# Designing a nanobody against a Paenibacillus carrier domain

The target is a carrier domain-containing protein from Paenibacillus.

Target sequence, possibly one domain of the protein: MDESAVKETVIRSLEDVLEKKIPSIEECNLINEGLDSFKLLNLLVLLEEELNFEFEDHDLAPENFTTLAAFMNMLSKYNVDTS

Starting nanobody, numbered sequentially along the chain: DVQLVESGGGLVQAGGSLRVSCAASGRTSGIVATGWFRQAPGKEREFVAAILRIGSSTYYADSVKGRFTISRDSAKNTVYLQMNSLKPEDTAVYYCAAATRVSRESLGRPDGYAYWGQGTQVTVSS

Predicted complex (target, then binder):
Amino acid sequence: MDESAVKETVIRSLEDVLEKKIPSIEECNLINEGLDSFKLLNLLVLLEEELNFEFEDHDLAPENFTTLAAFMNMLSKYNVDTS
Amino acid sequence: DVQLVESGGGLVQAGGSLRVSCAASGRTSGIVATGWFRQAPGKEREFVAAILRIGSSTYYADSVKGRFTISRDSAKNTVYLQMNSLKPEDTAVYYCAAATRVSRESLGRPDGYAYWGQGTQVTVSS
Repeated sequence: MDESAVKETVIRSLEDVLEKKIPSIEECNLINEGLDSFKLLNLLVLLEEELNFEFEDHDLAPENFTTLAAFMNMLSKYNVDTS
Repeated sequence: DVQLVESGGGLVQAGGSLRVSCAASGRTSGIVATGWFRQAPGKEREFVAAILRIGSSTYYADSVKGRFTISRDSAKNTVYLQMNSLKPEDTAVYYCAAATRVSRESLGRPDGYAYWGQGTQVTVSS
């Protein structure tokens, strides 16, 4: 996994589903930025397609997507593919 | 490339209960929500209930709230609709539908769903 390329894809996808740029994305609380259950579901499908993998349901606990760092740590469990 | 197959429909007396099932097969990884819709003769297809892929988030039409329960068995790729306290006006063909993208506005609309089953008949006699 190329973590830097995956992180860039995740950031781009987060900004896409949230419909805004987030300058503080490395430090912010994503829930406070508007990442609700609907946006999260759309993000997951987008990432599964772009990174060619499938999330396990047990990894979708709220603590795994409160921050970018938590989300990237959860993703490190998967063998993802960047385009 | 997702197939949805409903089962469990039938004839039931008013006040009775019935559970219908929706089994999904194929490339199900892109499914974010599964919904039930119903269509009575001469009427348009209407929303009944939906369940999101994550959490226990469920949504119901007002006409069935408190009587119907939607649930999911992820190991079987199957969504259930438990229908209690059935009334003659619940008589319809019940359709399972799956969405690949969802919003609060689209959850209750048929055009928000990409895949559809062929339906199962539920008939409630008085």

Every structure and binding effect described here is predicted by computation, not measured.

## CDR2 and CDR3 around the target's F38

What does L52F do in the binder's CDR2, where leucine rests against the target's F38 and L41?

Result: The design ranks better and becomes the current lead. F52 keeps both partners, and its ring may cover this hydrophobic patch more fully. The pose also shifts: the binder's R27 gains a salt bridge to the target's E49, while its S29, I54 and V102 lose contact with the target's E54, L40 and L41, respectively.

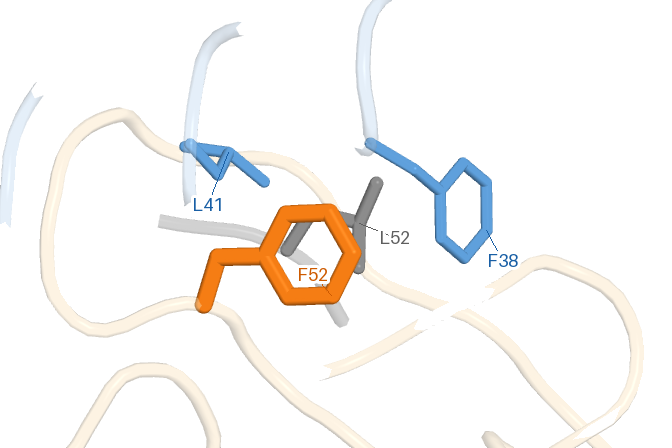
L52F beside the target's F38 and L41, with the old side chain gray, the new one orange and target residues blue. Here and below, any dashes link polar atoms that lie close in one sampled model; a bond that most other predictions lack is treated as absent in the text.

The binder's S103, in CDR3, only grazes the target's F38. What happens with S103Y?

Result: The ranking is about the same, so the lead stays. Y103 hydrogen-bonds to the target's E19 and lies against K39, but the binder's V32 loses the target's L41, and its I54 loses L60. Gains and losses may cancel.

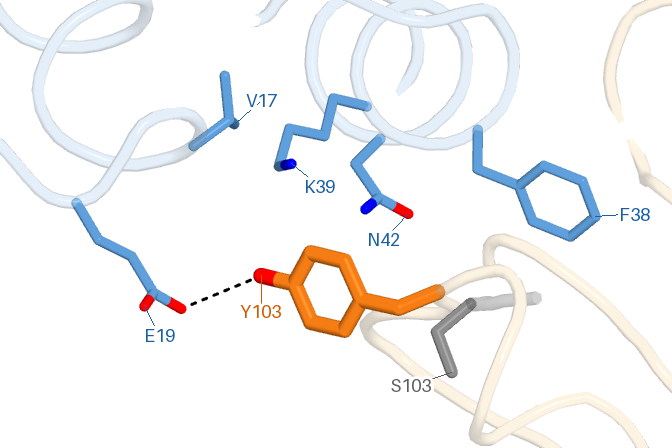
S103Y with the target's E19, F38, K39 and N42.

How does S103F, a ring without the hydroxyl, fare in place of that same serine?

Result: This is a poorer predicted binder, with no reliable pose. Tyrosine's hydrogen bond, which phenylalanine cannot make, may be what compensates for a bulky ring here.

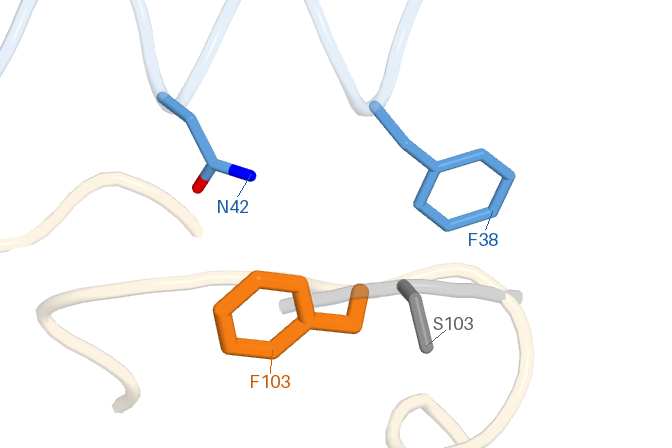
S103F near the target's F38 and N42.

The binder's V102, also in CDR3, contacts the target's F38 and makes a backbone hydrogen bond to N42. What does V102L change?

Result: It ranks worse, and its placement is uncertain. A longer side chain may push the loop away from that hydrogen bond.

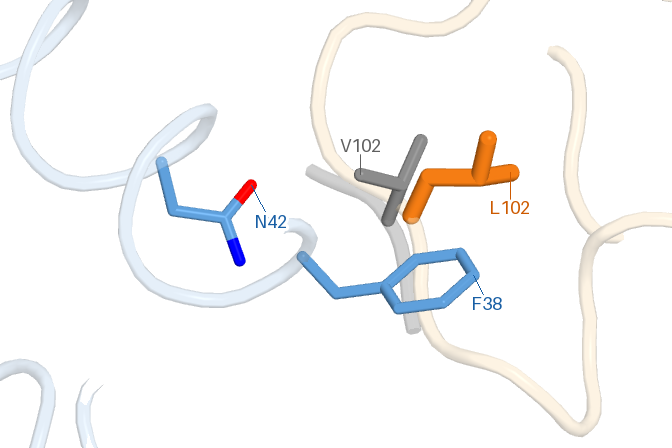
V102L near the target's F38 and N42.

What about R104H, where the binder's CDR3 arginine lies against the target's F38?

Result: The ranking hardly moves, and R104 stays. Histidine still meets F38, suggesting that this contact does not need arginine. Elsewhere, the binder's R27 loses its salt bridge to the target's E49.

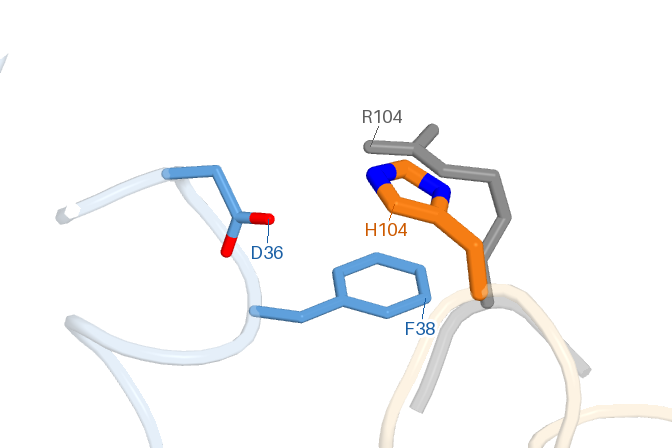
R104H with the target's D36 and F38.

## The loops along the target's F38–V45 face

In the current lead, the binder's CDR1 residue V32 touches the target's L41 and V45. How does V32L fare?

Result: The variant ranks worse and cannot be placed with confidence. Leucine is hydrophobic like valine but reaches further, so it may crowd the target's helix.

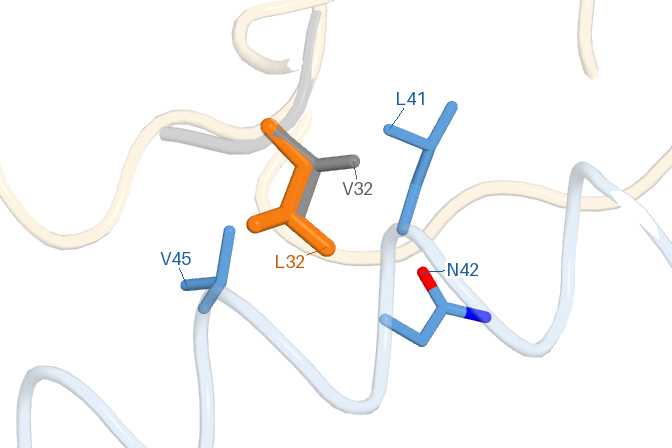
V32L, laid onto the earlier design's pose, with the target's L41, N42 and V45.

Next door, the binder's I31 just brushes the target's V45. What does I31L do?

Result: The design holds roughly level, and the replacement is not kept. Leucine is equally peripheral, which probably explains why the change in branching matters little.

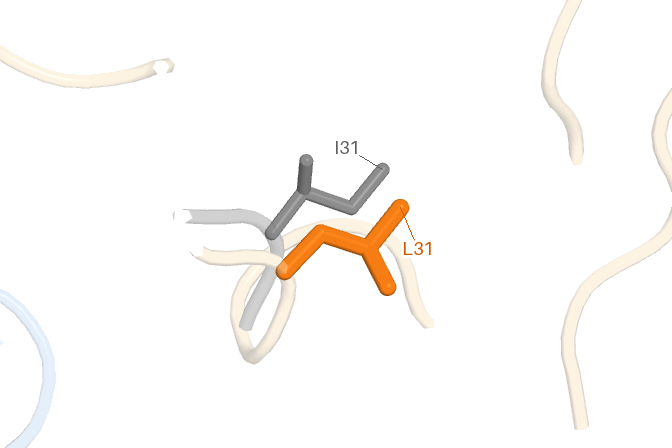
I31L, with no target residue close enough to be drawn.

Back in CDR3, what comes of V102Y, at the binder valine that meets the target's F38 and bonds to N42 through the backbone?

Result: It is a far poorer predicted binder, without a trustworthy pose. Leucine ranks worse and the larger tyrosine far worse, suggesting little spare room here.

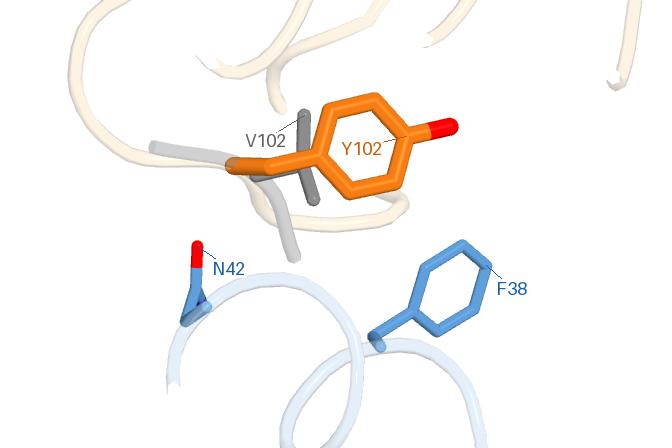
V102Y near the target's F38 and N42.

The binder's F52 sits against the target's F38 and L41. What is the effect of F52I?

Result: The design ranks worse, and no dependable pose emerges. Isoleucine keeps the hydrophobic character but probably covers the patch less well than a flat ring.

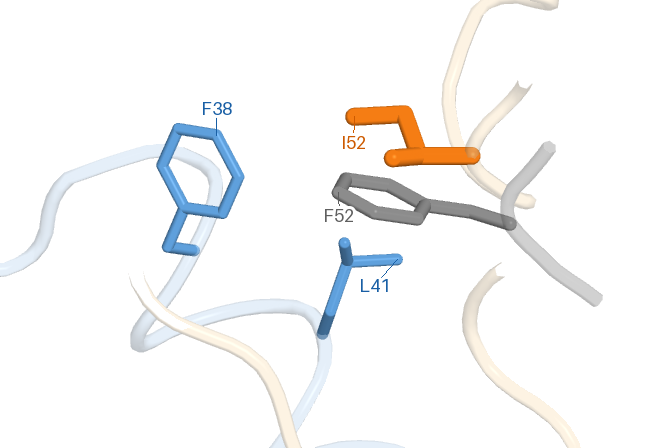
F52I near the target's F38 and L41.

What does Y59F do to the binder's CDR2 tyrosine, another neighbour of the target's F38?

Result: It ranks about the same, leaving the lead unchanged. The ring still meets F38, so the hydroxyl appears dispensable. The salt bridge from the binder's R27 to the target's E49 disappears, again at little apparent cost.

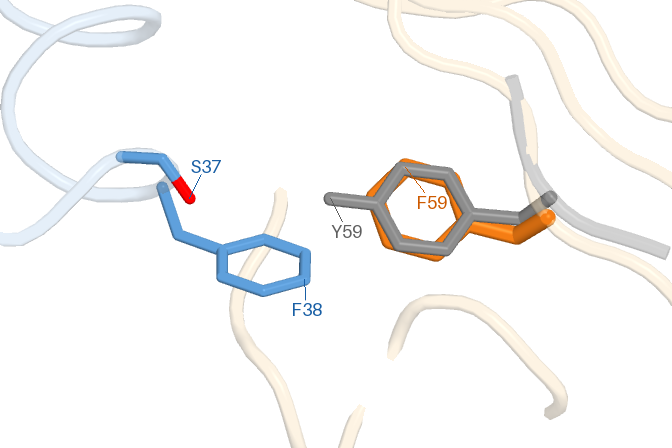
Y59F with the target's S37 and F38.

How does F52W compare with the binder's phenylalanine against the target's F38 and L41?

Result: Tryptophan makes a poorer predicted binder whose position is unresolved. Its double ring may be too large. Phenylalanine outranks leucine, isoleucine and tryptophan, which points to a preference for both size and shape.

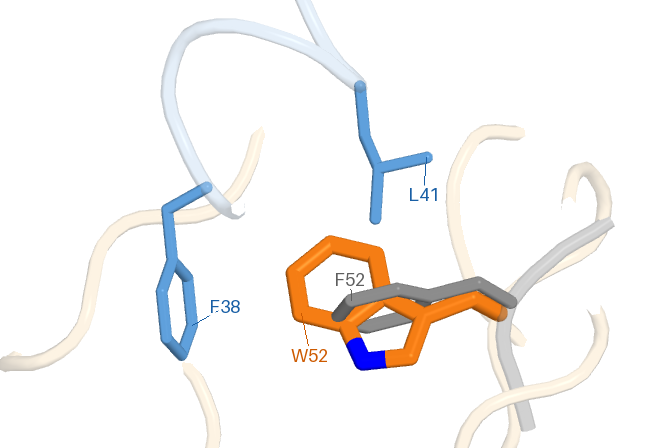
F52W near the target's F38 and L41.

## CDR1 and CDR3 at the edges of the interface

The binder's G30, in CDR1, makes only glancing contact with the target's V45 and E49. What happens with G30R?

Result: The design ranks better, and L52F/G30R becomes the current lead. R30 touches the same residues just as lightly, so the contacts do not explain the gain. A positive charge near the acidic E49 might help, as might a less flexible loop.

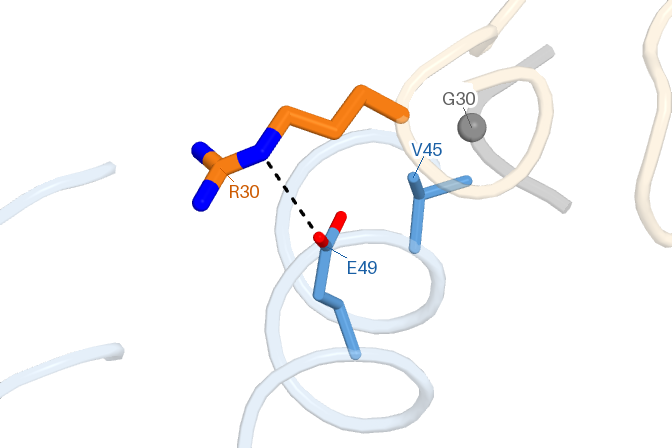
G30R with the target's V45 and E49.

What does I31V do, given that the binder's isoleucine still only skims the target's V45?

Result: There is no real change in rank, and I31 stays. Valine skims V45 too, while the binder's I54 loses the target's L60. This position seems indifferent among the aliphatic side chains tried.

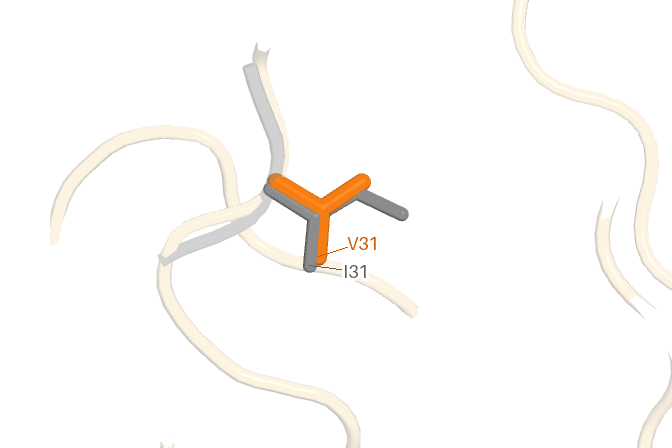
I31V, with no target residue near enough to show.

In CDR3, the binder's L107 leans on the target's F38. How does L107I fare?

Result: It ranks about level with the lead and is set aside. Isoleucine preserves the contact, presumably by offering a similar hydrophobic surface.

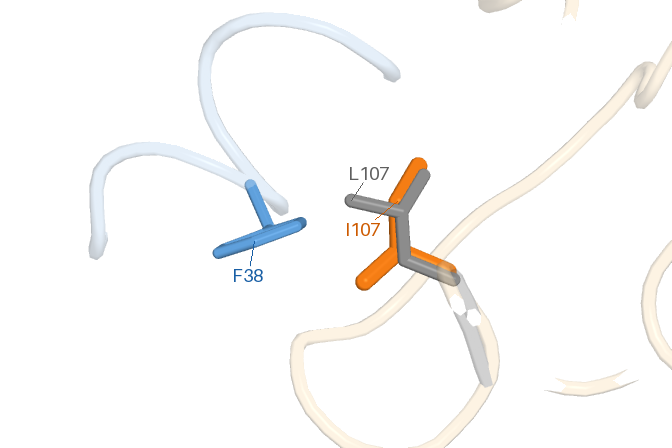
L107I beside the target's F38.

And what of L107V, which shortens that same leucine next to the target's F38?

Result: The ranking is again essentially unchanged, so L107 remains. Valine still reaches F38, suggesting that exact shape matters little here.

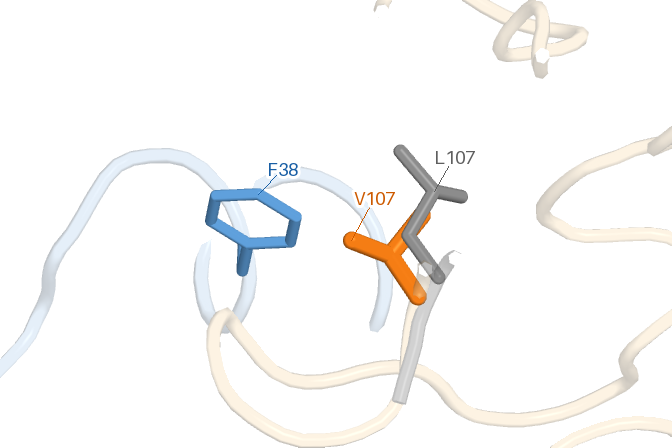
L107V beside the target's F38.

## CDR2 and CDR1 along the target's L41–E48 stretch

The binder's R53, in CDR2, forms a salt bridge with the target's E48. What follows from R53M?

Result: The variant ranks about the same and is not carried forward. Methionine gives up the bridge and only brushes the target's L41. The charge pair may contribute little, as is common when water competes for both partners.

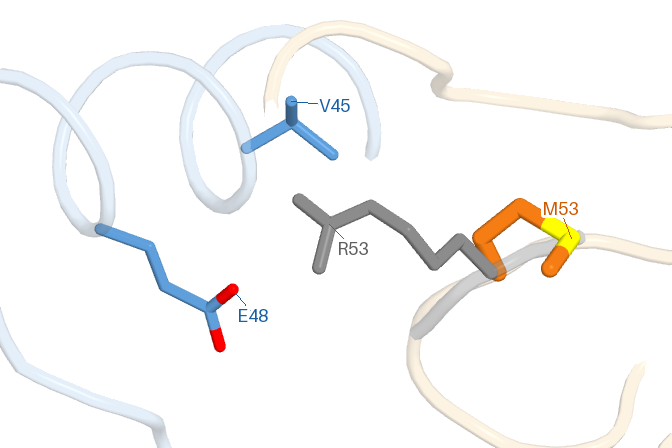
R53M with the target's V45 and E48.

Beside it, the binder's I54 nestles against the target's L44, V45, E48 and L60. What does I54E do?

Result: This design ranks far worse. The glutamate retains contact with L44 but sits close to the target's negatively charged E48. Repulsion and the loss of hydrophobic contact probably both contribute.

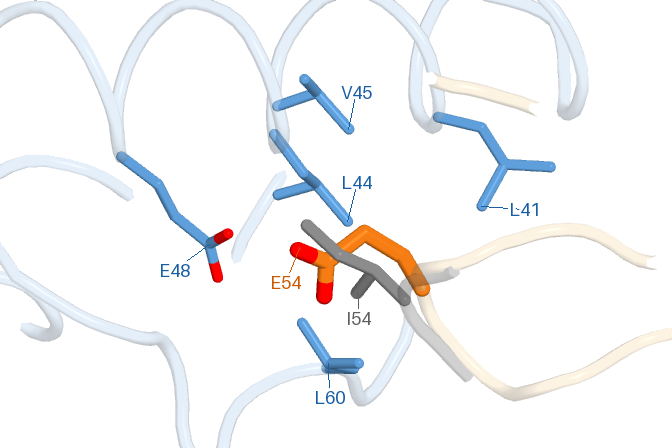
I54E among the target's L41, L44, V45, E48 and L60.

What happens with V32A, at the binder's CDR1 valine that touches the target's L41 and V45?

Result: It is a far better predicted binder and becomes the current lead. Alanine keeps L41 and gives up V45, so added contact at this position is not the explanation. Since the larger leucine ranks worse, a small side chain may let the loops settle more comfortably against the helix.

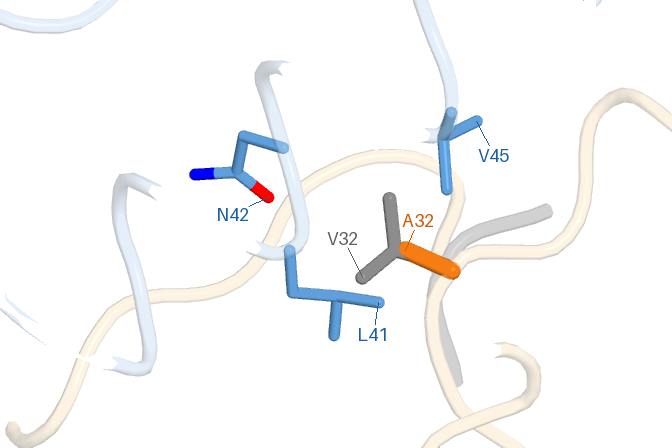
V32A with the target's L41, N42 and V45.

## The whole interface

The best design overall carries G30R/V32A/L52F. It ranks far better than the start, and its predicted interface is moderately confident.

Final sequence: DVQLVESGGGLVQAGGSLRVSCAASGRTSRIAATGWFRQAPGKEREFVAAIFRIGSSTYYADSVKGRFTISRDSAKNTVYLQMNSLKPEDTAVYYCAAATRVSRESLGRPDGYAYWGQGTQVTVSS

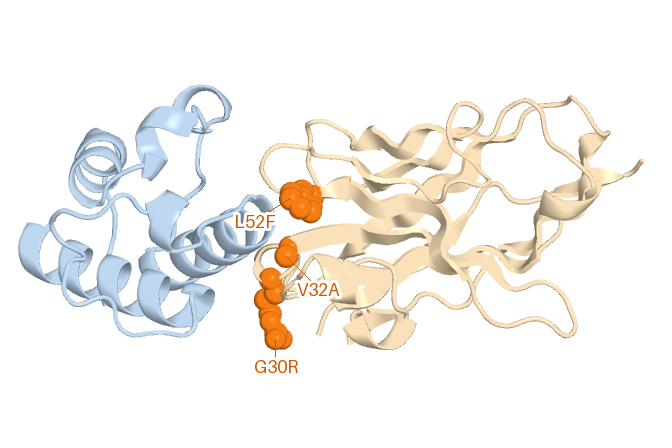
The final complex, with the target pale blue, the binder pale orange and side chains that differ from the start as orange spheres.

The predictions favor hydrophobic cover for the target's F38 and L41. The binder's F52 meets both, A32 touches L41, and Y59, V102, R104 and L107 surround F38. Phenylalanine is the preferred residue at binder position 52, alanine at 32, and compact valine at 102, where the backbone bonds to the target's N42. The binder's I54 supplies a hydrophobic side chain for the target's L44, V45 and L60. Binder positions 31, 59, 104 and 107 tolerate the substitutes tried.

Around this core, the modelled interface pairs polar binder residues with target acids: R27 and S29 with E49, R53 with E48, and R101 with D16. R101 also touches the target's N42, though no trial tests it. The R27 and R53 bridges each appear dispensable, while arginine is favored over glycine at binder position 30 for reasons that remain unclear.

On the binder, the predictions argue against added bulk at 32 and 102, isoleucine or tryptophan at 52, phenylalanine at 103, and a negative charge at 54 beside the target's E48.